# Reshaping a nanobody against an ArsR-type helix-turn-helix protein

A histidine on a helix sits at the center of this binding site, surrounded by side chains from the nanobody's CDR1 and CDR3. It belongs to the target, an HTH arsR-type domain-containing protein from Alphaproteobacteria. All structures and outcomes here are computational predictions, untested by experiment.

Target sequence: MNASAAAKVFAELGNETRLAVLLLLIRSGKEGLSIADIQSHLEIPLSTLSFHIQALAGADLIERERHGRMVMCRPNFDVLNEAVTYLKRECCVGVPARRRQAAE

Starting nanobody: QVQLVESGGGLVQAGGSLRLSCAASGSISDADILGWYRQAPGKQRELVATIVFEDLILYADSVKGRFTISRDNAKNTVYLQMNSLKPEDTAVYYCRHLRTRRGKPVKYWGQGTQVTVSS

Folding the sequences together gives this model.
Amino acid sequence: MNASAAAKVFAELGNETRLAVLLLLIRSGKEGLSIADIQSHLEIPLSTLSFHIQALAGADLIERERHGRMVMCRPNFDVLNEAVTYLKRECCVGVPARRRQAAE
Amino acid sequence: QVQLVESGGGLVQAGGSLRLSCAASGSISDADILGWYRQAPGKQRELVATIVFEDLILYADSVKGRFTISRDNAKNTVYLQMNSLKPEDTAVYYCRHLRTRRGKPVKYWGQGTQVTVSS
Repeated sequence: MNASAAAKVFAELGNETRLAVLLLLIRSGKEGLSIADIQSHLEIPLSTLSFHIQALAGADLIERERHGRMVMCRPNFDVLNEAVTYLKRECCVGVPARRRQAAE
Repeated sequence: QVQLVESGGGLVQAGGSLRLSCAASGSISDADILGWYRQAPGKQRELVATIVFEDLILYADSVKGRFTISRDNAKNTVYLQMNSLKPEDTAVYYCRHLRTRRGKPVKYWGQGTQVTVSS
């Protein structure tokens, strides 16, 4: 994951409604939830939900899959882990001294 | 079966405050989605505030900064502190608890409490 991708992940997570959608999906487990089920839990307008689903999908935070007439949404745990790992990788690099971190 | 009883409604002048309470007959957990809704005469019921799971709180734009939702799990109670009340806040306020079972919501509603804000 590069810096641009990580920045997008954290930017999209900085919205309470999108965070609520993602937490609901995380708690739903491997099966995920349909867009209709997410809407039934959060009870927000479908157009608003669709906007947030598109934003999450654009950052690869969720995957969408057609199952017949339904669209199932699942969290992308690999993307979440990579974003956290990106931040942790920068730990203790130091700003004022330009160490040769690439040799490590 | 969860039964919900709202209290704390009443008549108040604009600019005033009220605190609504919603007592539940069963335990509240961080798996619940807890909320307050309102319905004004001739309008659809609308979301006012919700606690999603532990502590993720969502407010309707019309009440953000004026209303505060909270809960006390030891008392199985959800609160709505309503400050800087406006005549537009006049409605019946309903408590709603929602729990997910097999990916589907199960909803429990209270009977509502009237809030009237006079100008």

Numbering runs sequentially along each chain and follows no antibody scheme. The histidine is target H41: binder I33, L98 and P105 rest against it, and T100 hydrogen-bonds to it. In CDR2, V52, F53, L56 and L58 cover a helical stretch from target E16 to R27. Binder K104 forms a salt bridge with target D37, while binder Y37, R96 and K107 engage target E43 in a loop.

Each variant is built on the incumbent, the best design so far. Its replacements are kept only if it improves on that design.

## K104R

K104R in CDR3 lowers predicted affinity. The lysine pairs with target D37, whereas the variant cannot be placed reliably on the target. Arginine keeps the positive charge, so charge alone appears insufficient.

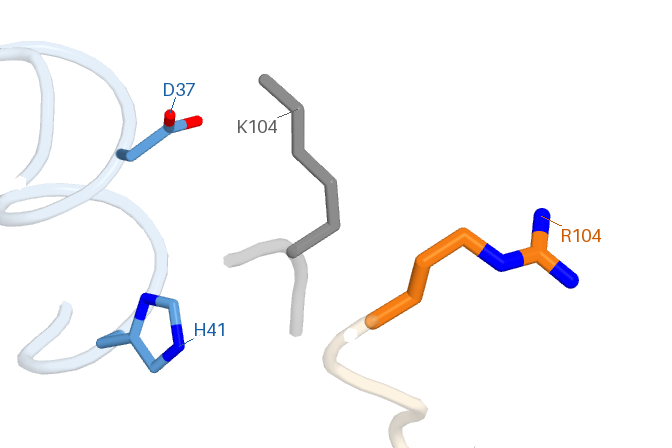
K104R near target D37 and H41, overlaid on the incumbent's pose, with the old side chain gray, the new one orange and target residues blue. Dashes in these pictures mark polar contacts in a single prediction; the description keeps to bonds found in a majority of the models.

## I33F and F53Y

With I33F and F53Y, predicted affinity is lower. Binder I33 lies against target H41, and F53 against target L23, L24 and R27. Extra bulk or a hydroxyl beside the leucines could be responsible, but the variant's pose is uncertain and the effects cannot be separated.

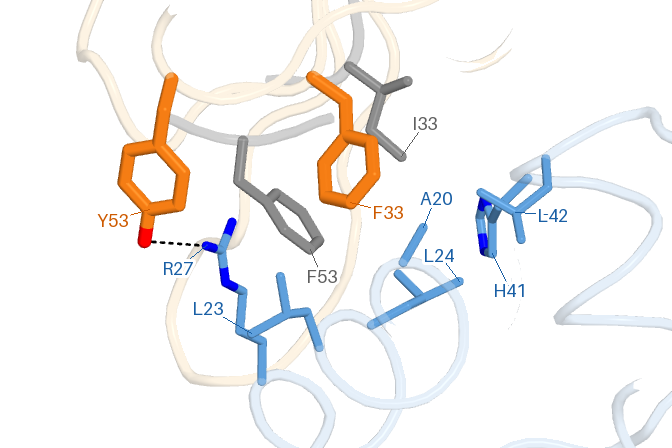
I33F and F53Y with target L23, L24, R27 and H41 among their neighbors.

## V52T and I57D

The CDR2 pair V52T and I57D gives lower predicted affinity. Binder V52 touches target A20 and L42, while I57 grazes target E16. Polarity in a nonpolar patch, or an acid near another acid, may be unfavorable, though no dependable pose emerges.

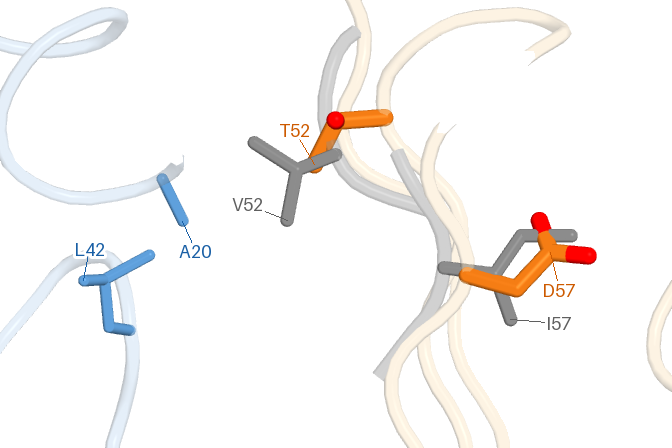
V52T and I57D, overlaid on the incumbent's pose, with target A20 and L42.

## A31S and T100S

Predicted affinity falls with A31S and T100S. Binder A31 only brushes target R27, and T100 hydrogen-bonds to target H41. Serine could keep that bond, and with the variant's placement unresolved, the contacts do not explain the loss.

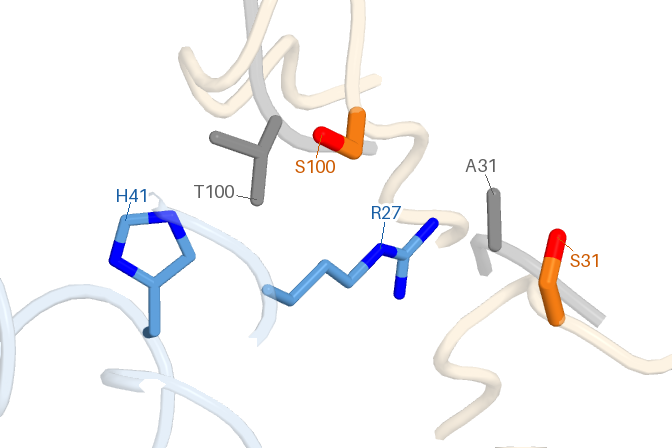
A31S and T100S with target R27 and H41.

## L58N and K104Y

Combining L58N with K104Y lowers predicted affinity. One replaces the leucine lying against target E16, and the other removes the charge paired with target D37. Either could matter, and the new pose is uncertain.

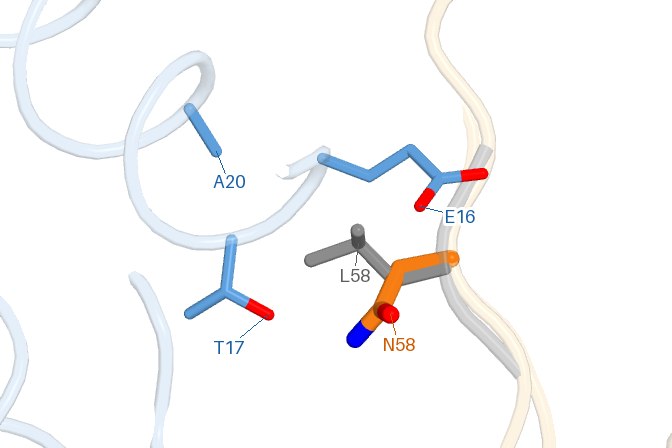
L58N, overlaid on the incumbent's pose, near target E16, T17 and A20.

## L56E

The L56E variant has lower predicted affinity. This CDR2 leucine nestles among target E16, L19 and A20. No reliable pose remains, plausibly because a carboxylate suits neither the nonpolar residues nor the nearby glutamate.

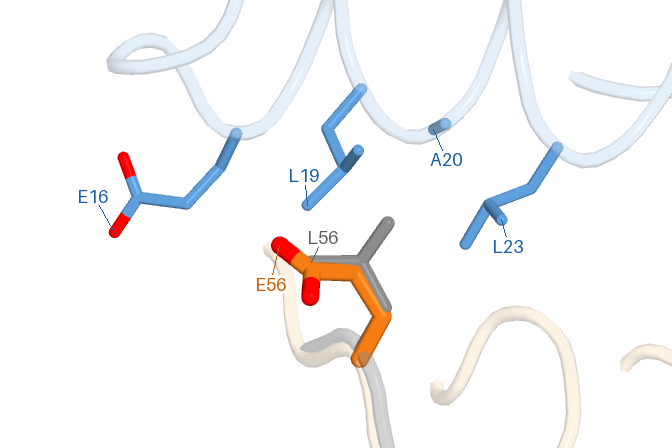
L56E, overlaid on the incumbent's pose, beside target E16, L19, A20 and L23.

## L98V

L98V in CDR3 raises predicted affinity, and the variant becomes the incumbent. Valine keeps the contact with target H41, and binder K107 gains a hydrogen bond to target S40. The shorter side chain may let the loop settle more snugly, so a replacement's benefit can appear at another residue.

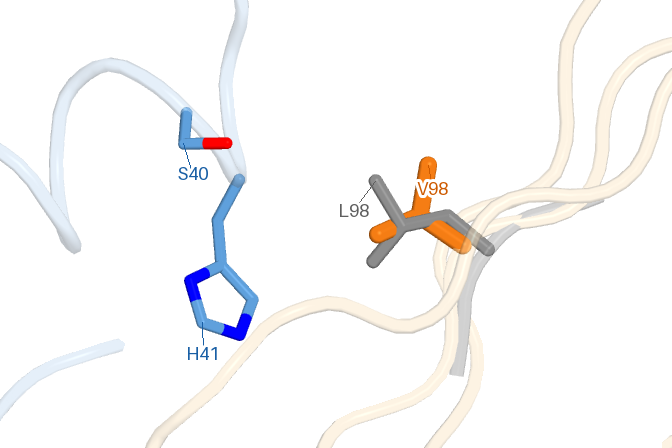
L98V beside target S40 and H41.

## K104N

Predicted affinity is lower with K104N. Lysine lies along target D37 and forms a salt bridge with it, whereas asparagine finds no lasting partner. Binder V98 also loses its packing against target H41, T100 its hydrogen bond to that histidine, and D30 its backbone bond to target R27. The lysine may therefore steady the wider interface.

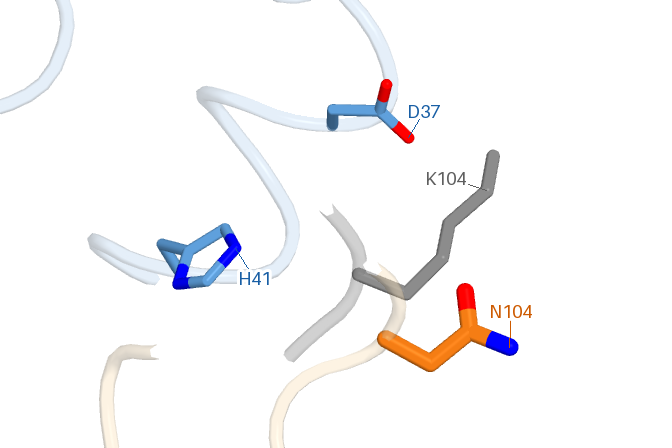
K104N with target D37 and H41.

## E54D and R99K

Together, E54D and R99K lower predicted affinity. Binder E54 and R99 make only glancing contact with target R27 and H41, respectively, and both replacements preserve charge. These contacts explain neither the loss nor the variant's uncertain placement.

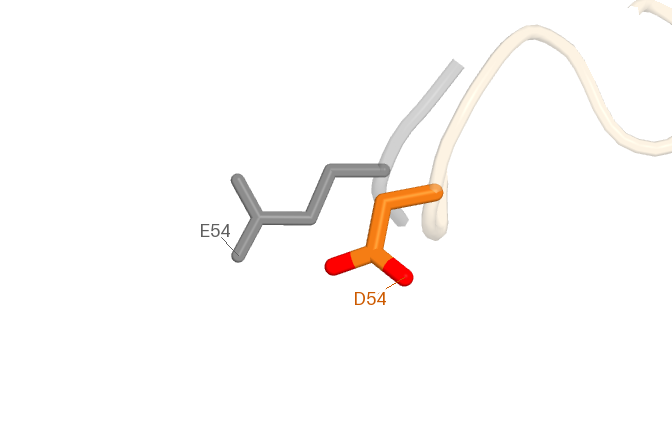
E54D, with no target residue close enough to be drawn.

## L56Y

L56Y makes predicted affinity far lower. In the incumbent, this leucine fits against target E16, L19, A20 and L23, but the variant has no trustworthy pose. A large, rigid ring with a polar tip probably fits that surface poorly.

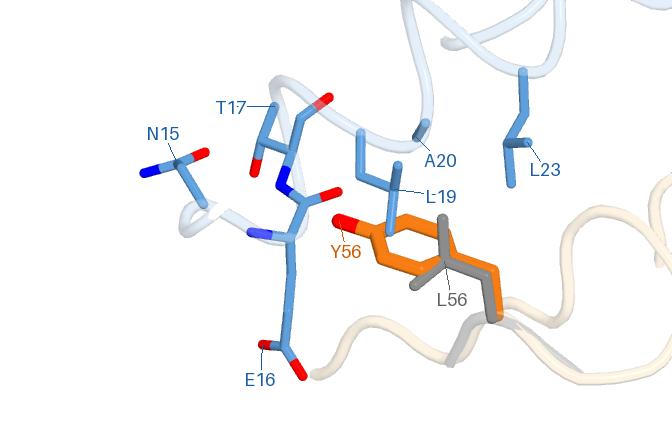
L56Y, overlaid on the incumbent's pose, near target E16, L19, A20 and L23.

## L56Y and G103Y

When L56Y is paired with G103Y, predicted affinity is again far lower. Binder G103 skims target L33, D37 and H41, and neither tyrosine can be placed with confidence. L56Y alone produces a large loss, so all this shows of G103Y is that it offers no rescue.

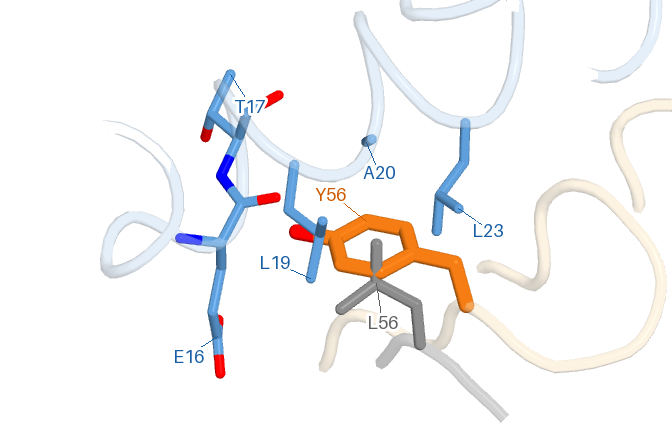
L56Y with target E16, T17, L19, A20 and L23.

## P105A

Predicted affinity is higher with P105A, which is carried forward. Alanine touches target S40 and H41, as proline does. Removing the proline ring may relax the CDR3 backbone, but the unchanged partners leave the reason open.

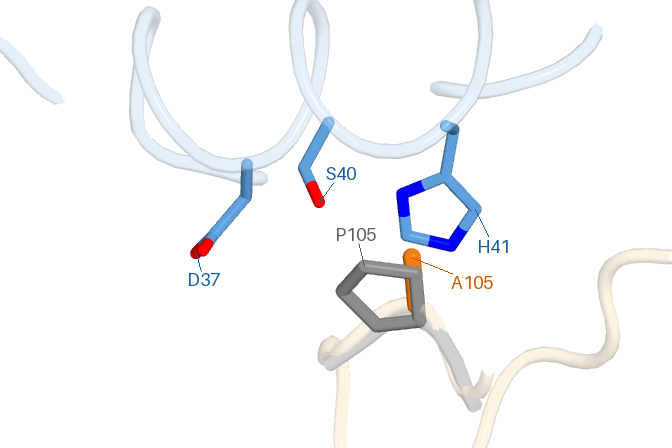
P105A beside target D37, S40 and H41.

## F53L

F53L in CDR2 sharply lowers predicted affinity. Phenylalanine spans target L23, L24 and R27, while leucine keeps L23 and R27 but misses L24. The ring's reach and flat face seem to supply something that hydrophobicity alone does not.

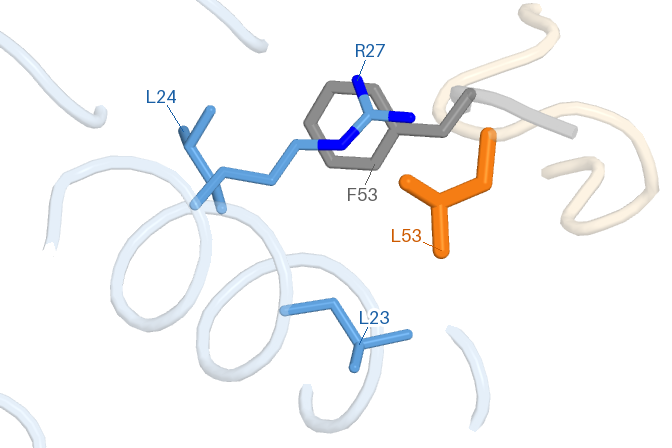
F53L with target L23, L24 and R27.

## E54R and T100S

The variant with E54R and T100S has higher predicted affinity and takes over as incumbent. Serine preserves threonine's hydrogen bond and packing with target H41. Binder position 54 has no persistent contact before or after, though reversing its charge could act at a distance.

Neither replacement can be credited alone. T100S also appears in the earlier losing pair with A31S, so its effect may be small or depend on its surroundings.

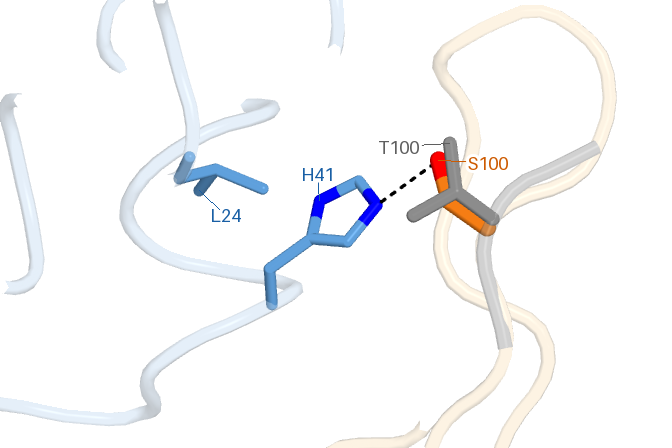
T100S with target L24 and H41.

## L56N

With L56N, predicted affinity is far lower. Leucine's fit against target E16, L19 and A20 gives way to an uncertain pose. Asparagine is similar in size but polar, which suggests that this position needs a nonpolar side chain as well as a suitable shape.

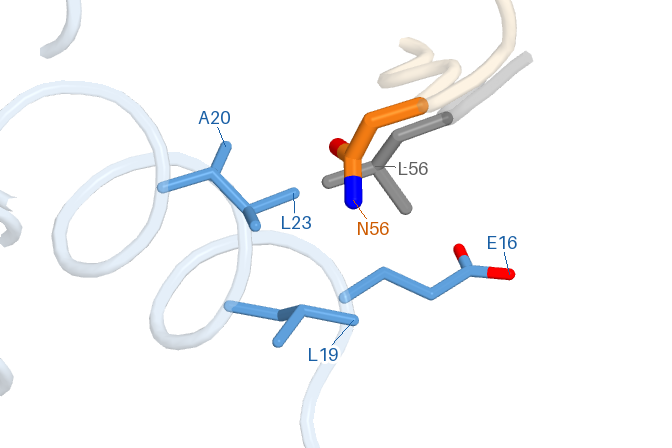
L56N near target E16, L19, A20 and L23.

## G103D

G103D in CDR3 yields lower predicted affinity. Glycine lightly touches target L33, D37 and H41, whereas aspartate rests on target S28. Packing is lost between binder L58 and target T17, and between binder S100 and target H41. Added bulk or repulsion from target D37 may shift the loop.

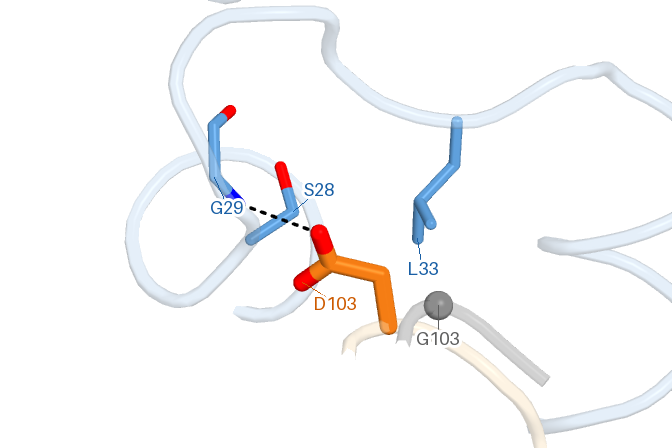
G103D with target S28, G29 and L33.

## V52I and V106I

V52I and V106I together raise predicted affinity, and both are kept. Binder I52 retains valine's contact with target A20 but not L42, and position 106 still has no steady partner. Binder Y37 gains a hydrogen bond to target E43, while L58 loses contact with target T17. A small repositioning toward E43 may help, but neither replacement is tested alone.

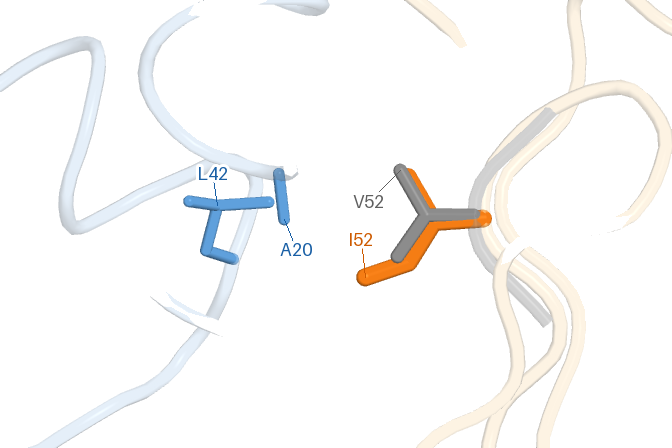
V52I beside target A20 and L42.

## I33P and R96I

Predicted affinity drops steeply with I33P and R96I. Proline retains only a trace of isoleucine's contact with target H41, and I96 loses arginine's salt bridge to target E43. Binder K107 also gives up its hydrogen bonds to target S40.

Binder D32 gains a salt bridge to target R27, and binder Y37 and L58 settle against target E43 and T17, respectively. These gains apparently cannot offset the losses, whichever replacement causes them.

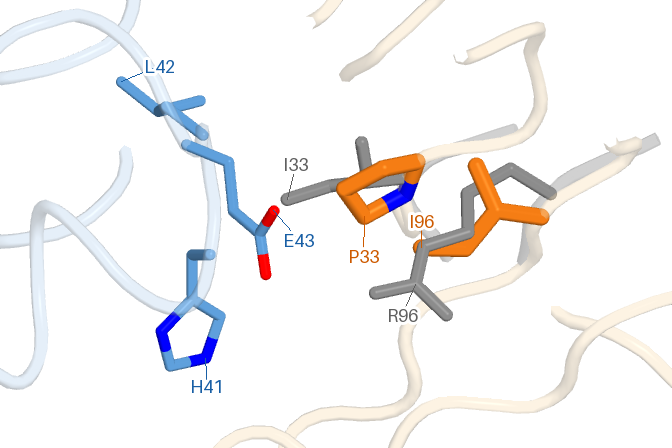
I33P and R96I with target H41, L42 and E43.

## L58I

L58I leaves predicted affinity essentially unchanged, so the incumbent keeps its leucine. Both isomers lie against target E16, suggesting that this contact tolerates a change in branching.

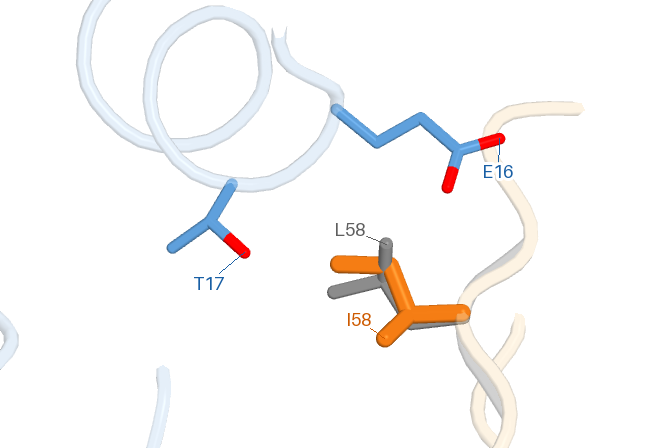
L58I near target E16 and T17.

## The design with V52I, E54R, L98V, T100S, P105A and V106I

The overall best design carries these six replacements. Its predicted affinity is far higher than the starting nanobody's, and its interface is modelled with moderate confidence.

Final nanobody: QVQLVESGGGLVQAGGSLRLSCAASGSISDADILGWYRQAPGKQRELVATIIFRDLILYADSVKGRFTISRDNAKNTVYLQMNSLKPEDTAVYYCRHVRSRRGKAIKYWGQGTQVTVSS

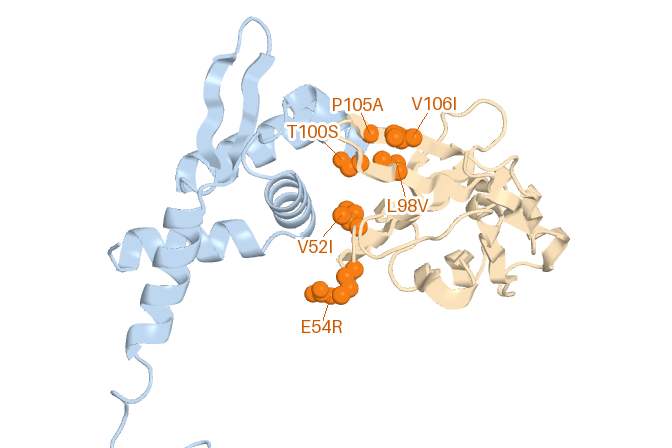
The final complex, with the target pale blue, the binder pale orange and side chains that differ from the start as orange spheres.

## What this target wants from a binder

Along the target helix from E16 to R27, the predictions favor nonpolar CDR2 side chains of particular shapes. The clearest are phenylalanine at binder position 53, where leucine falls well short, and leucine at 56, where glutamate, asparagine and tyrosine all fare worse. Aliphatic residues at 52 and 58 complete the patch.

Around target H41, the favored design keeps binder I33 and uses compact CDR3 residues: valine at 98, alanine at 105 and a small hydroxyl-bearing side chain at 100. Target D37 is best served by lysine at binder position 104, in preference to arginine or asparagine. Target E43 is met by binder Y37, R96 and K107, with K107 also hydrogen-bonding to target S40.

The predictions disfavor polar or bulky residues at binder position 56, aspartate in place of G103, and the combined loss of I33 and R96. They mostly favor modest adjustments of size that preserve the nonpolar patch and the salt bridges to target D37 and E43.